A tryptophan in a loop, with a proline and an aspartate just before it, marks this site on the target, a Gammaproteobacteria protein annotated as containing an ER-bound oxygenase mpaB/mpaB'/rubber oxygenase catalytic domain. A 71-residue minibinder lays two helices across the site. All structures and binding changes here are computed, not measured.

Target sequence: MSNNFDIWIVISYSWTEIGLEEQEFAKYAEKIIANHQTWEDVNSIIIKDVCASFAFESFLLFPCMLWFLMPDWEYDNDYLKNRMKSWYAKPYWTHFMNPLRVLGFPLALIFSNGVRKKLKHEYQKIILK

Starting binder: SVAEKFQNMLEAASKLSKAVDVFFPAKLKVIRNGGTDPDDLRELAEANADMRDHLFELVEKEDEFDDAVAN

Computed backbone of the complex, before any changes:
């Protein structure tokens, strides 16, 4: 559970106006690699857990993204930790029984694409050393 | 009951959708007026906070629905 938290922090910036600087992506990539081996492992967690968790709000916030009028908030660490804990406390199959999550999932992939590419770039620089 | 939790989730989604409808014009007003009018900025901050509160409520209702499905 706690091993994935830095992934949840970084990817959560996909749904807010506030973003991360390039050096912050490098810093998080260093923290993440300490607990995971390949980018494919990290990307699987991003898609299967973080994007799925944020899917329904992606559906409801998608008009904001289309007009570049994103919300002016930041997910705080205590909130994200509780959200992540609650997500992993349930059997994985239950997450796909919510039809609104299924509807929002492709939009969550769209929302997260830029942040995922930036994190991937920094992560692979470390692995290729 | 799964059905009751689903309905609660839909009600929370409706409230968030209405909060987004308030947020959108408030943000456009700030942009249109140059981003310096304190009344516009206060209205935007209130709309943003309200939208955040409804989003957190929605996530809670999603979690309750997921729990009902699991049990």

Each candidate makes one swap in the parent, the best binder so far. The parent changes only when a candidate beats it.

Hypothetically, would Arg52Val make this binder worse or better at binding the target?

Prediction: Far worse. In the binder's second helix, Arg52 lies against that loop tryptophan, target Trp73. The valine candidate cannot be placed reliably, but the ring plausibly prefers a long, positively charged neighbor.

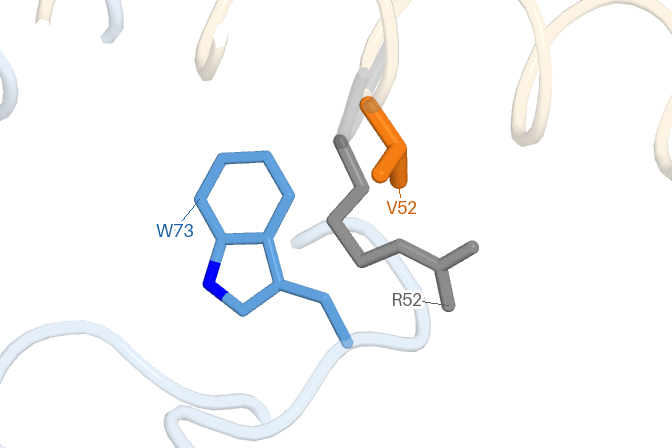
Arg52Val beside target Trp73, with the old side chain in gray, the new one in orange and the target in blue. Only one of the repeated predictions is pictured each time, with dashes for its possible hydrogen bonds; some don't hold up in repeat predictions, and the text doesn't count them.

Is Phe6Ala bad news for binding?

Prediction: Yes, binding suffers. Phe6, in the binder's first helix, rests on target Pro99. The alanine candidate's position is uncertain, though a methyl group probably cannot cover proline as an aromatic ring does.

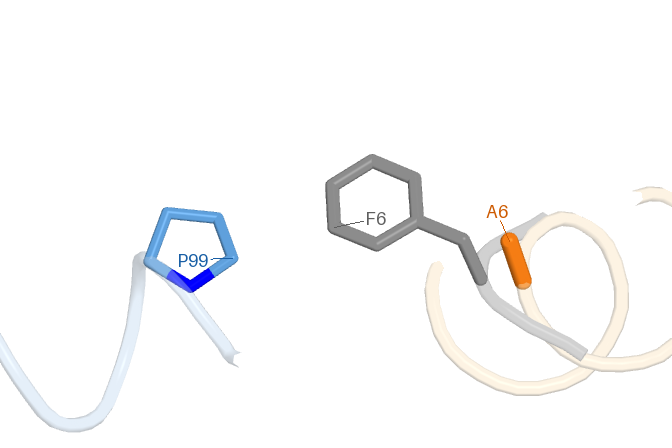
Phe6Ala beside target Pro99.

Does binding rise after Asp67Ser?

Prediction: No, it falls. Late in the second helix, binder Asp67 forms a salt bridge with target Lys90. With no dependable structure for the serine candidate, the contacts cannot establish the cause.

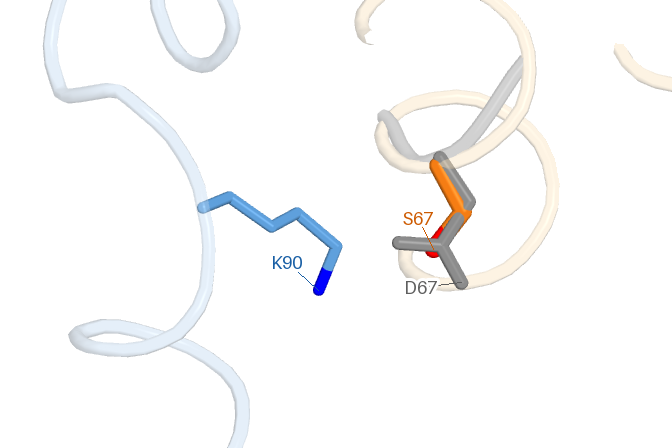
Asp67Ser beside target Lys90.

What is the expected binding outcome of Leu58Ala?

Prediction: Probably improved binding, and this candidate becomes the parent. Either side chain touches target Phe56 from the second helix. Binder Met51 now reaches target Leu61, binder Val59 meets target Phe56, and binder Glu62 hydrogen-bonds to target Asn98. In exchange, binder Ala13 leaves target Phe56, binder Leu55 leaves target Tyr75, and binder Lys27 loses its hydrogen bond to the target's Met70 backbone. The smaller residue may let the helices settle more comfortably.

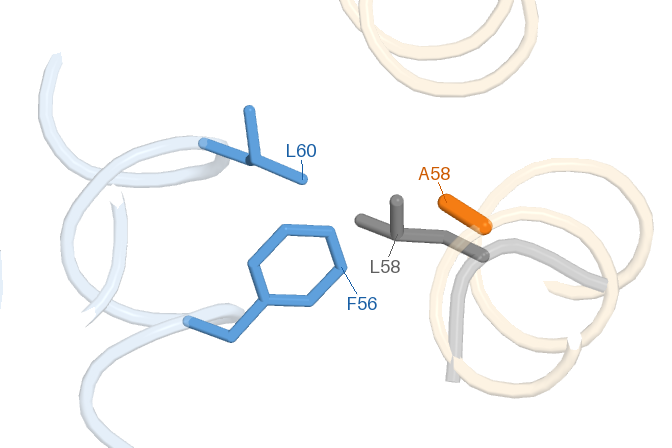
Leu58Ala with target Phe56 and Leu60.

Would Asn48Leu make binding worse or better?

Prediction: Neither. Binder Asn48, in the second helix, touches target Asp72 and hydrogen-bonds to its backbone. Leucine trades that bond for contact with target Pro71, Asp72 and Trp73, while binder Phe23 leaves target Met70 and binder Met51 leaves target Leu61. The gains and losses may cancel.

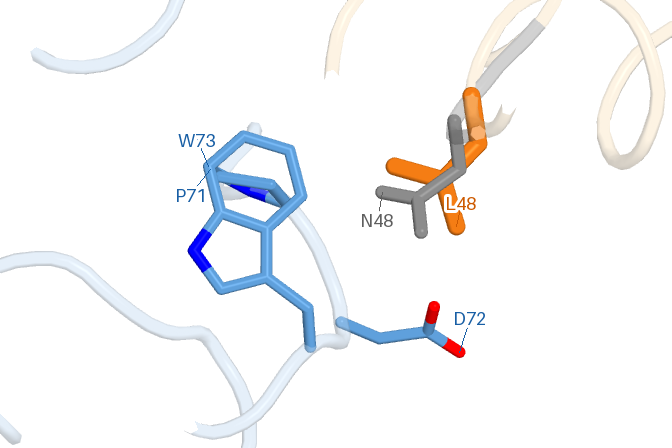
Asn48Leu with target Pro71, Asp72 and Trp73.

Frankly, is Asn48Trp bad news for binding?

Prediction: No, it's neutral news. Tryptophan also covers target Pro71, Asp72 and Trp73 without the backbone bond. Binder Leu55 takes over from Met51 against target Leu61, and binder Glu62 nears the like-charged target Glu57. The extra bulk seems to bring no net benefit.

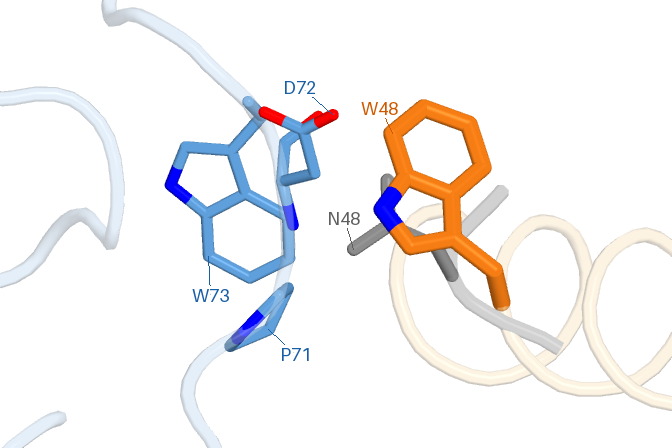
Asn48Trp with target Pro71, Asp72 and Trp73.

Does binding rise with Asn48Thr?

Prediction: No, it stays about flat. Threonine only grazes the same target loop, and binder Met51 and Phe65 lose touch with target Leu61 and Met97, respectively. The parent keeps Asn48, although its hydrogen bond appears dispensable.

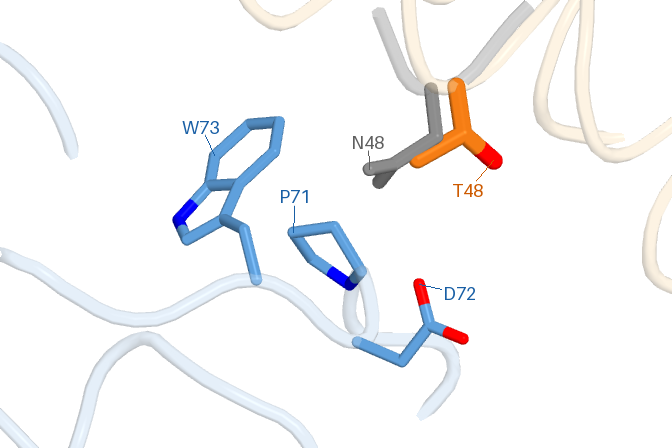
Asn48Thr with target Pro71, Asp72 and Trp73.

What should we expect from Phe24Ile?

Prediction: Probably improved binding, so the swap joins Leu58Ala in the parent. From the first helix, binder Phe24 contacts target Pro63, Cys64, Trp67 and Leu69. Isoleucine keeps all but Trp67, and neighboring binder Phe23 gains target Leu69. A compact, branched side chain may fit this hydrophobic patch better than a ring.

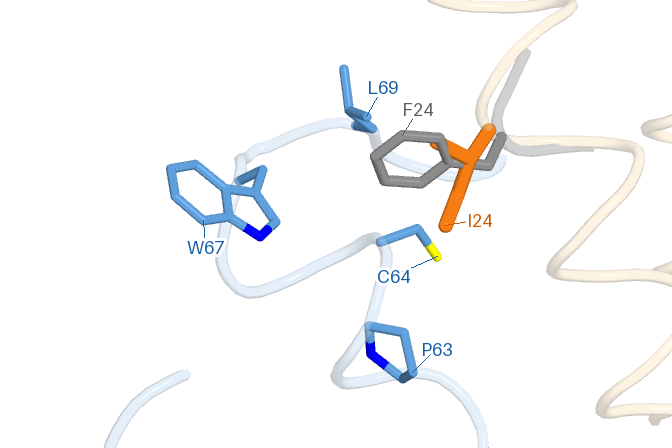
Phe24Ile with target Pro63, Cys64, Trp67 and Leu69.

Hypothetically, would Asp66Tyr weaken binding or strengthen it?

Prediction: Neither. Binder Asp66, in the second helix, touches target Lys90 and forms a salt bridge with target Arg101. Tyrosine spreads over target Lys90, Thr94, His95, Asn98 and Arg101, hydrogen-bonding to Arg101 and the His95 backbone. The broader contact may just repay the lost charge pair.

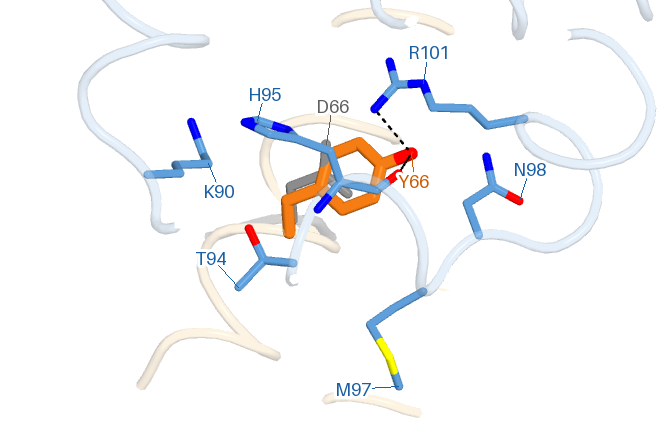
Asp66Tyr with target Lys90, Thr94, His95, Met97, Asn98 and Arg101.

Does Glu62Tyr spell trouble for binding?

Prediction: Yes, binding suffers badly. In the second helix, binder Glu62 touches target Phe56, hydrogen-bonds to target Asn98 and pairs with the charge of target Arg101. Tyrosine still touches Phe56 and Arg101 and bonds to the target's Ser53 backbone, while contacts elsewhere come and go. Binder Asp66 picks up a bond to target Asn98, so the lost salt bridge or the added bulk is the likelier cause.

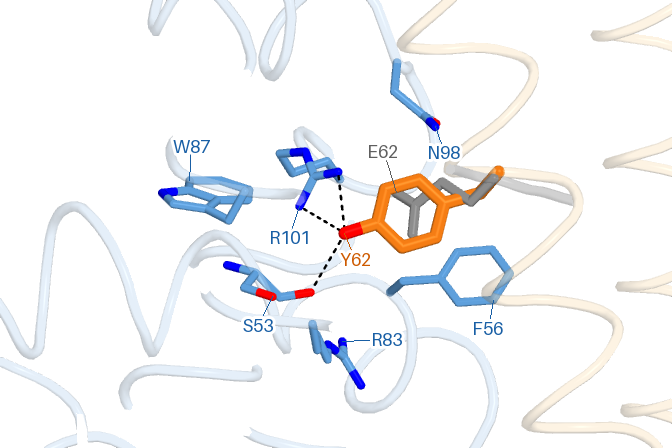
Glu62Tyr with target Ser53, Phe56, Arg83, Trp87, Asn98 and Arg101.

Does binding rise after Asp67Val?

Prediction: No, it stays level. Valine gives up the salt bridge and merely brushes target Lys90, while binder Met9 gains target Leu100. That bridge therefore looks optional, and its loss alone does not explain the serine result.

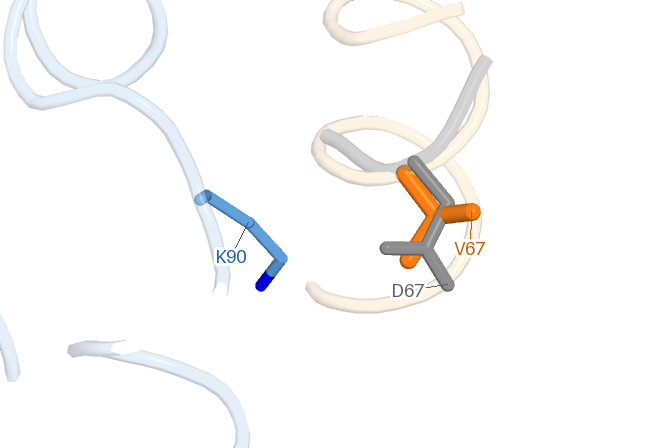
Asp67Val beside target Lys90.

What is the likely effect of Phe6Tyr?

Prediction: Probably unchanged binding. Tyrosine sits on target Pro99 just as phenylalanine does. Taken with the alanine candidate, this suggests that the ring matters and the hydroxyl adds little.

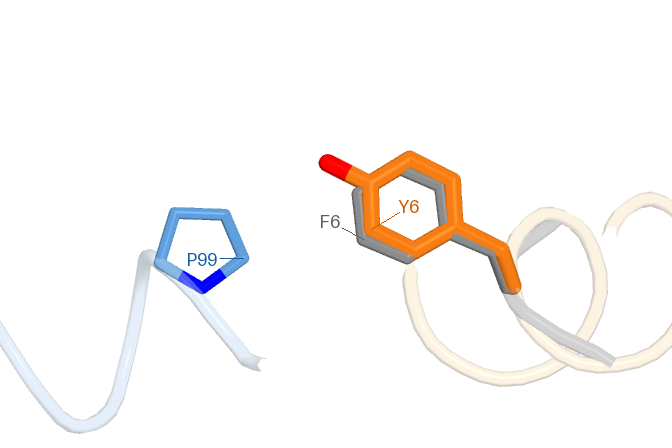
Phe6Tyr beside target Pro99.

Would Ala13Asp make this a worse binder or a better one?

Prediction: Far worse. Binder Ala13, in the first helix, lies against target Leu60. Aspartate keeps that contact, probably at the price of stripping water from a charge beside a nonpolar surface. Binder Lys27 gains a salt bridge with target Asp72, but binder Val59 leaves target Glu57 and binder Phe65 leaves target Met97.

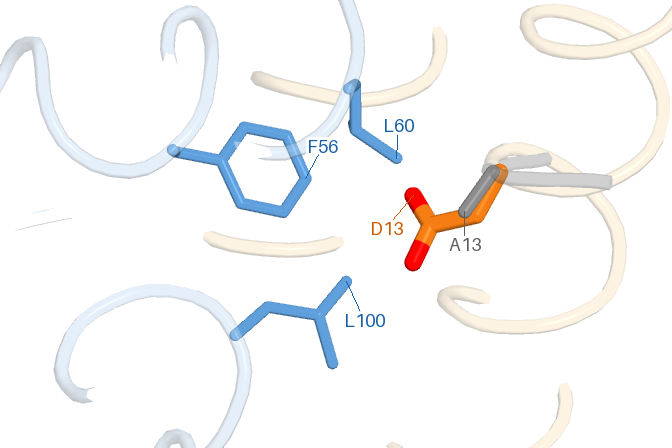
Ala13Asp with target Phe56, Leu60 and Leu100.

Plainly put, is Phe23Leu bad news?

Prediction: Yes, binding suffers. From the first helix, binder Phe23 spans target Cys64, Leu69, Met70 and Pro71, whereas leucine holds no lasting contact. Elsewhere, binder Leu16 gains target Leu61, and binder Glu62 approaches the negative target Glu57. Hydrophobicity without the ring's reach seems insufficient.

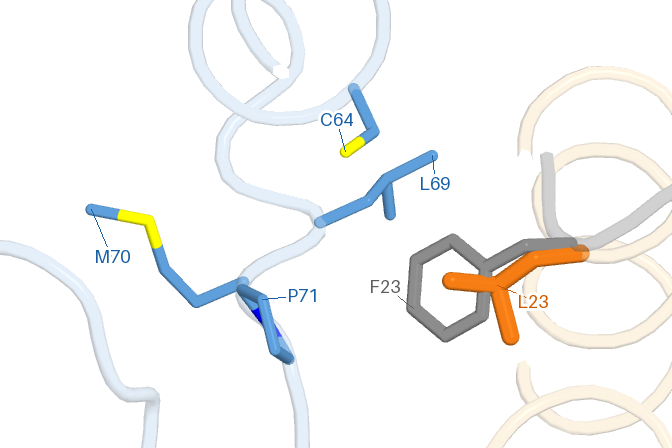
Phe23Leu with target Cys64, Leu69, Met70 and Pro71.

Does Ile24Leu raise binding?

Prediction: No, binding falls. Both isomers touch target Pro63, Cys64 and Leu69, so the direct contacts do not explain it. Nearby, binder Val20 loses target Cys64 and binder Phe23 loses target Leu69, although binder Lys27 and Asn48 gain hydrogen bonds to the target loop. Where the side chain branches may govern how its neighbors fit.

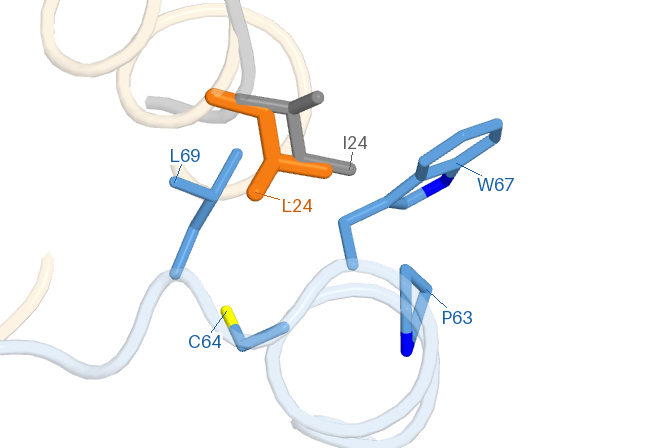
Ile24Leu with target Pro63, Cys64, Trp67 and Leu69.

What binding outcome is expected of Arg52Lys?

Prediction: Probably unchanged binding. Lysine preserves the contact with target Trp73. Unlike valine, it shares arginine's long reach and positive charge, either of which could suit an aromatic face.

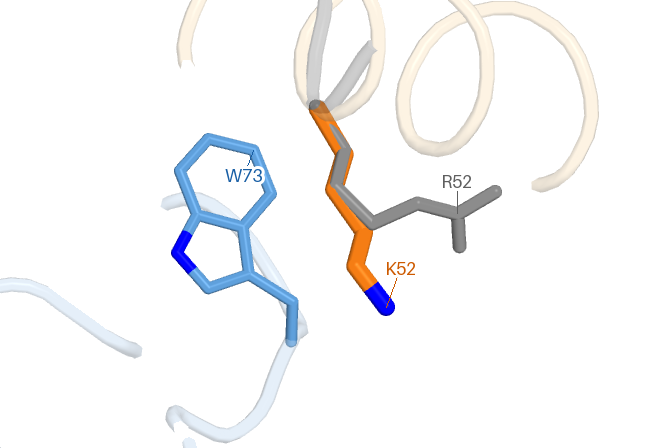
Arg52Lys beside target Trp73.

Hypothetically, would Phe23Arg leave binding worse or better?

Prediction: Worse. Arginine replaces the ring's broad packing with hydrogen bonds to the backbone of target Leu69 and Met70. Binder Asn48 also shifts its bond from the backbone of target Asp72 to the side chain. Polar bonds apparently cannot stand in for an aromatic ring on this largely nonpolar patch.

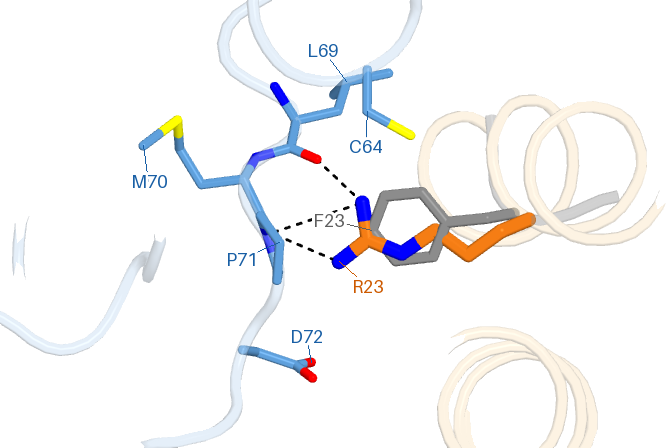
Phe23Arg with target Cys64, Leu69, Met70, Pro71 and Asp72.

Is Val59Leu bad news for binding?

Prediction: No, good news: binding rises, and this candidate becomes the parent. Both side chains contact target Phe56 and Glu57 from the second helix. Binder Met9 gains target Leu100 and binder Ala70 gains target Lys90, while binder Phe65 leaves target Met97 and binder Val69 leaves target Trp93. The longer leucine may fill the space better, though the contacts do not settle this.

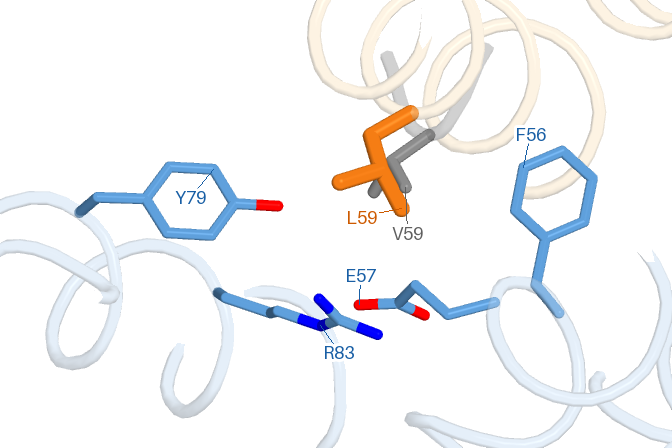
Val59Leu with target Phe56, Glu57, Tyr79 and Arg83.

What should we expect from Leu10Asp?

Prediction: Probably unchanged binding, so the parent stands. Binder Leu10, in the first helix, only skims target Leu100, and aspartate makes no persistent contact. At this fringe position the charge can presumably stay in water.

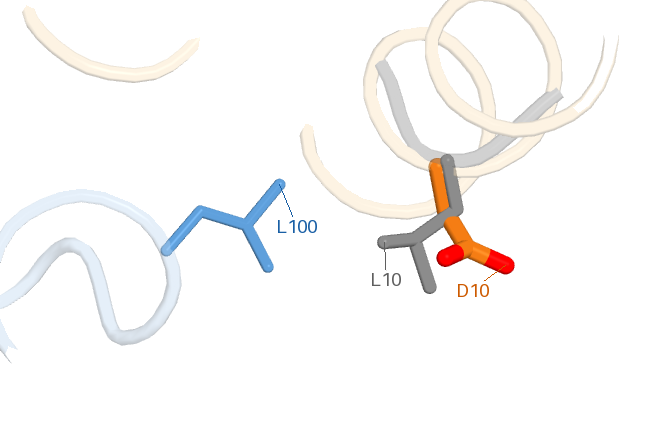
Leu10Asp beside target Leu100.

The best design overall carries Phe24Ile/Leu58Ala/Val59Leu. It is predicted to bind far better than the starting binder, and its interface is modelled with confidence.

Final binder: SVAEKFQNMLEAASKLSKAVDVFIPAKLKVIRNGGTDPDDLRELAEANADMRDHLFEALEKEDEFDDAVAN

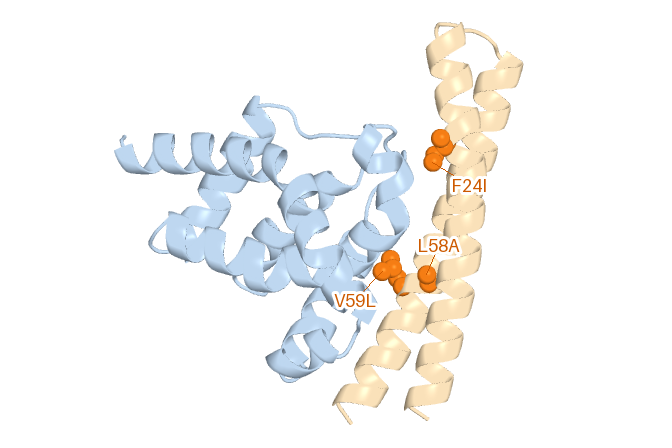
The final complex, with the target in pale blue, the binder in pale orange and the Phe24Ile/Leu58Ala/Val59Leu side chains as orange spheres.

For this target, the predictions favor closely fitted nonpolar side chains supported by a few well-placed charges. On the binder's first helix, that means an aromatic ring at position 6 for target Pro99, a small nonpolar residue such as alanine at 13 for target Leu60, phenylalanine at 23 across target Cys64 and the Leu69 to Pro71 loop, and isoleucine at 24 against target Pro63 and Cys64. On the second helix, they favor arginine or lysine at 52 for target Trp73, alanine at 58 and leucine at 59 around target Phe56, and glutamate at 62 for target Asn98 and Arg101.

They disfavor aspartate at binder position 13, tyrosine at 62, short side chains at 6 or 52, leucine or arginine at 23, leucine at 24 and serine at 67, where valine is nevertheless tolerated. Binder positions 10, 48 and 66 accept the swaps tried, and extra contacts at 48 or 66 bring no predicted gain in binding.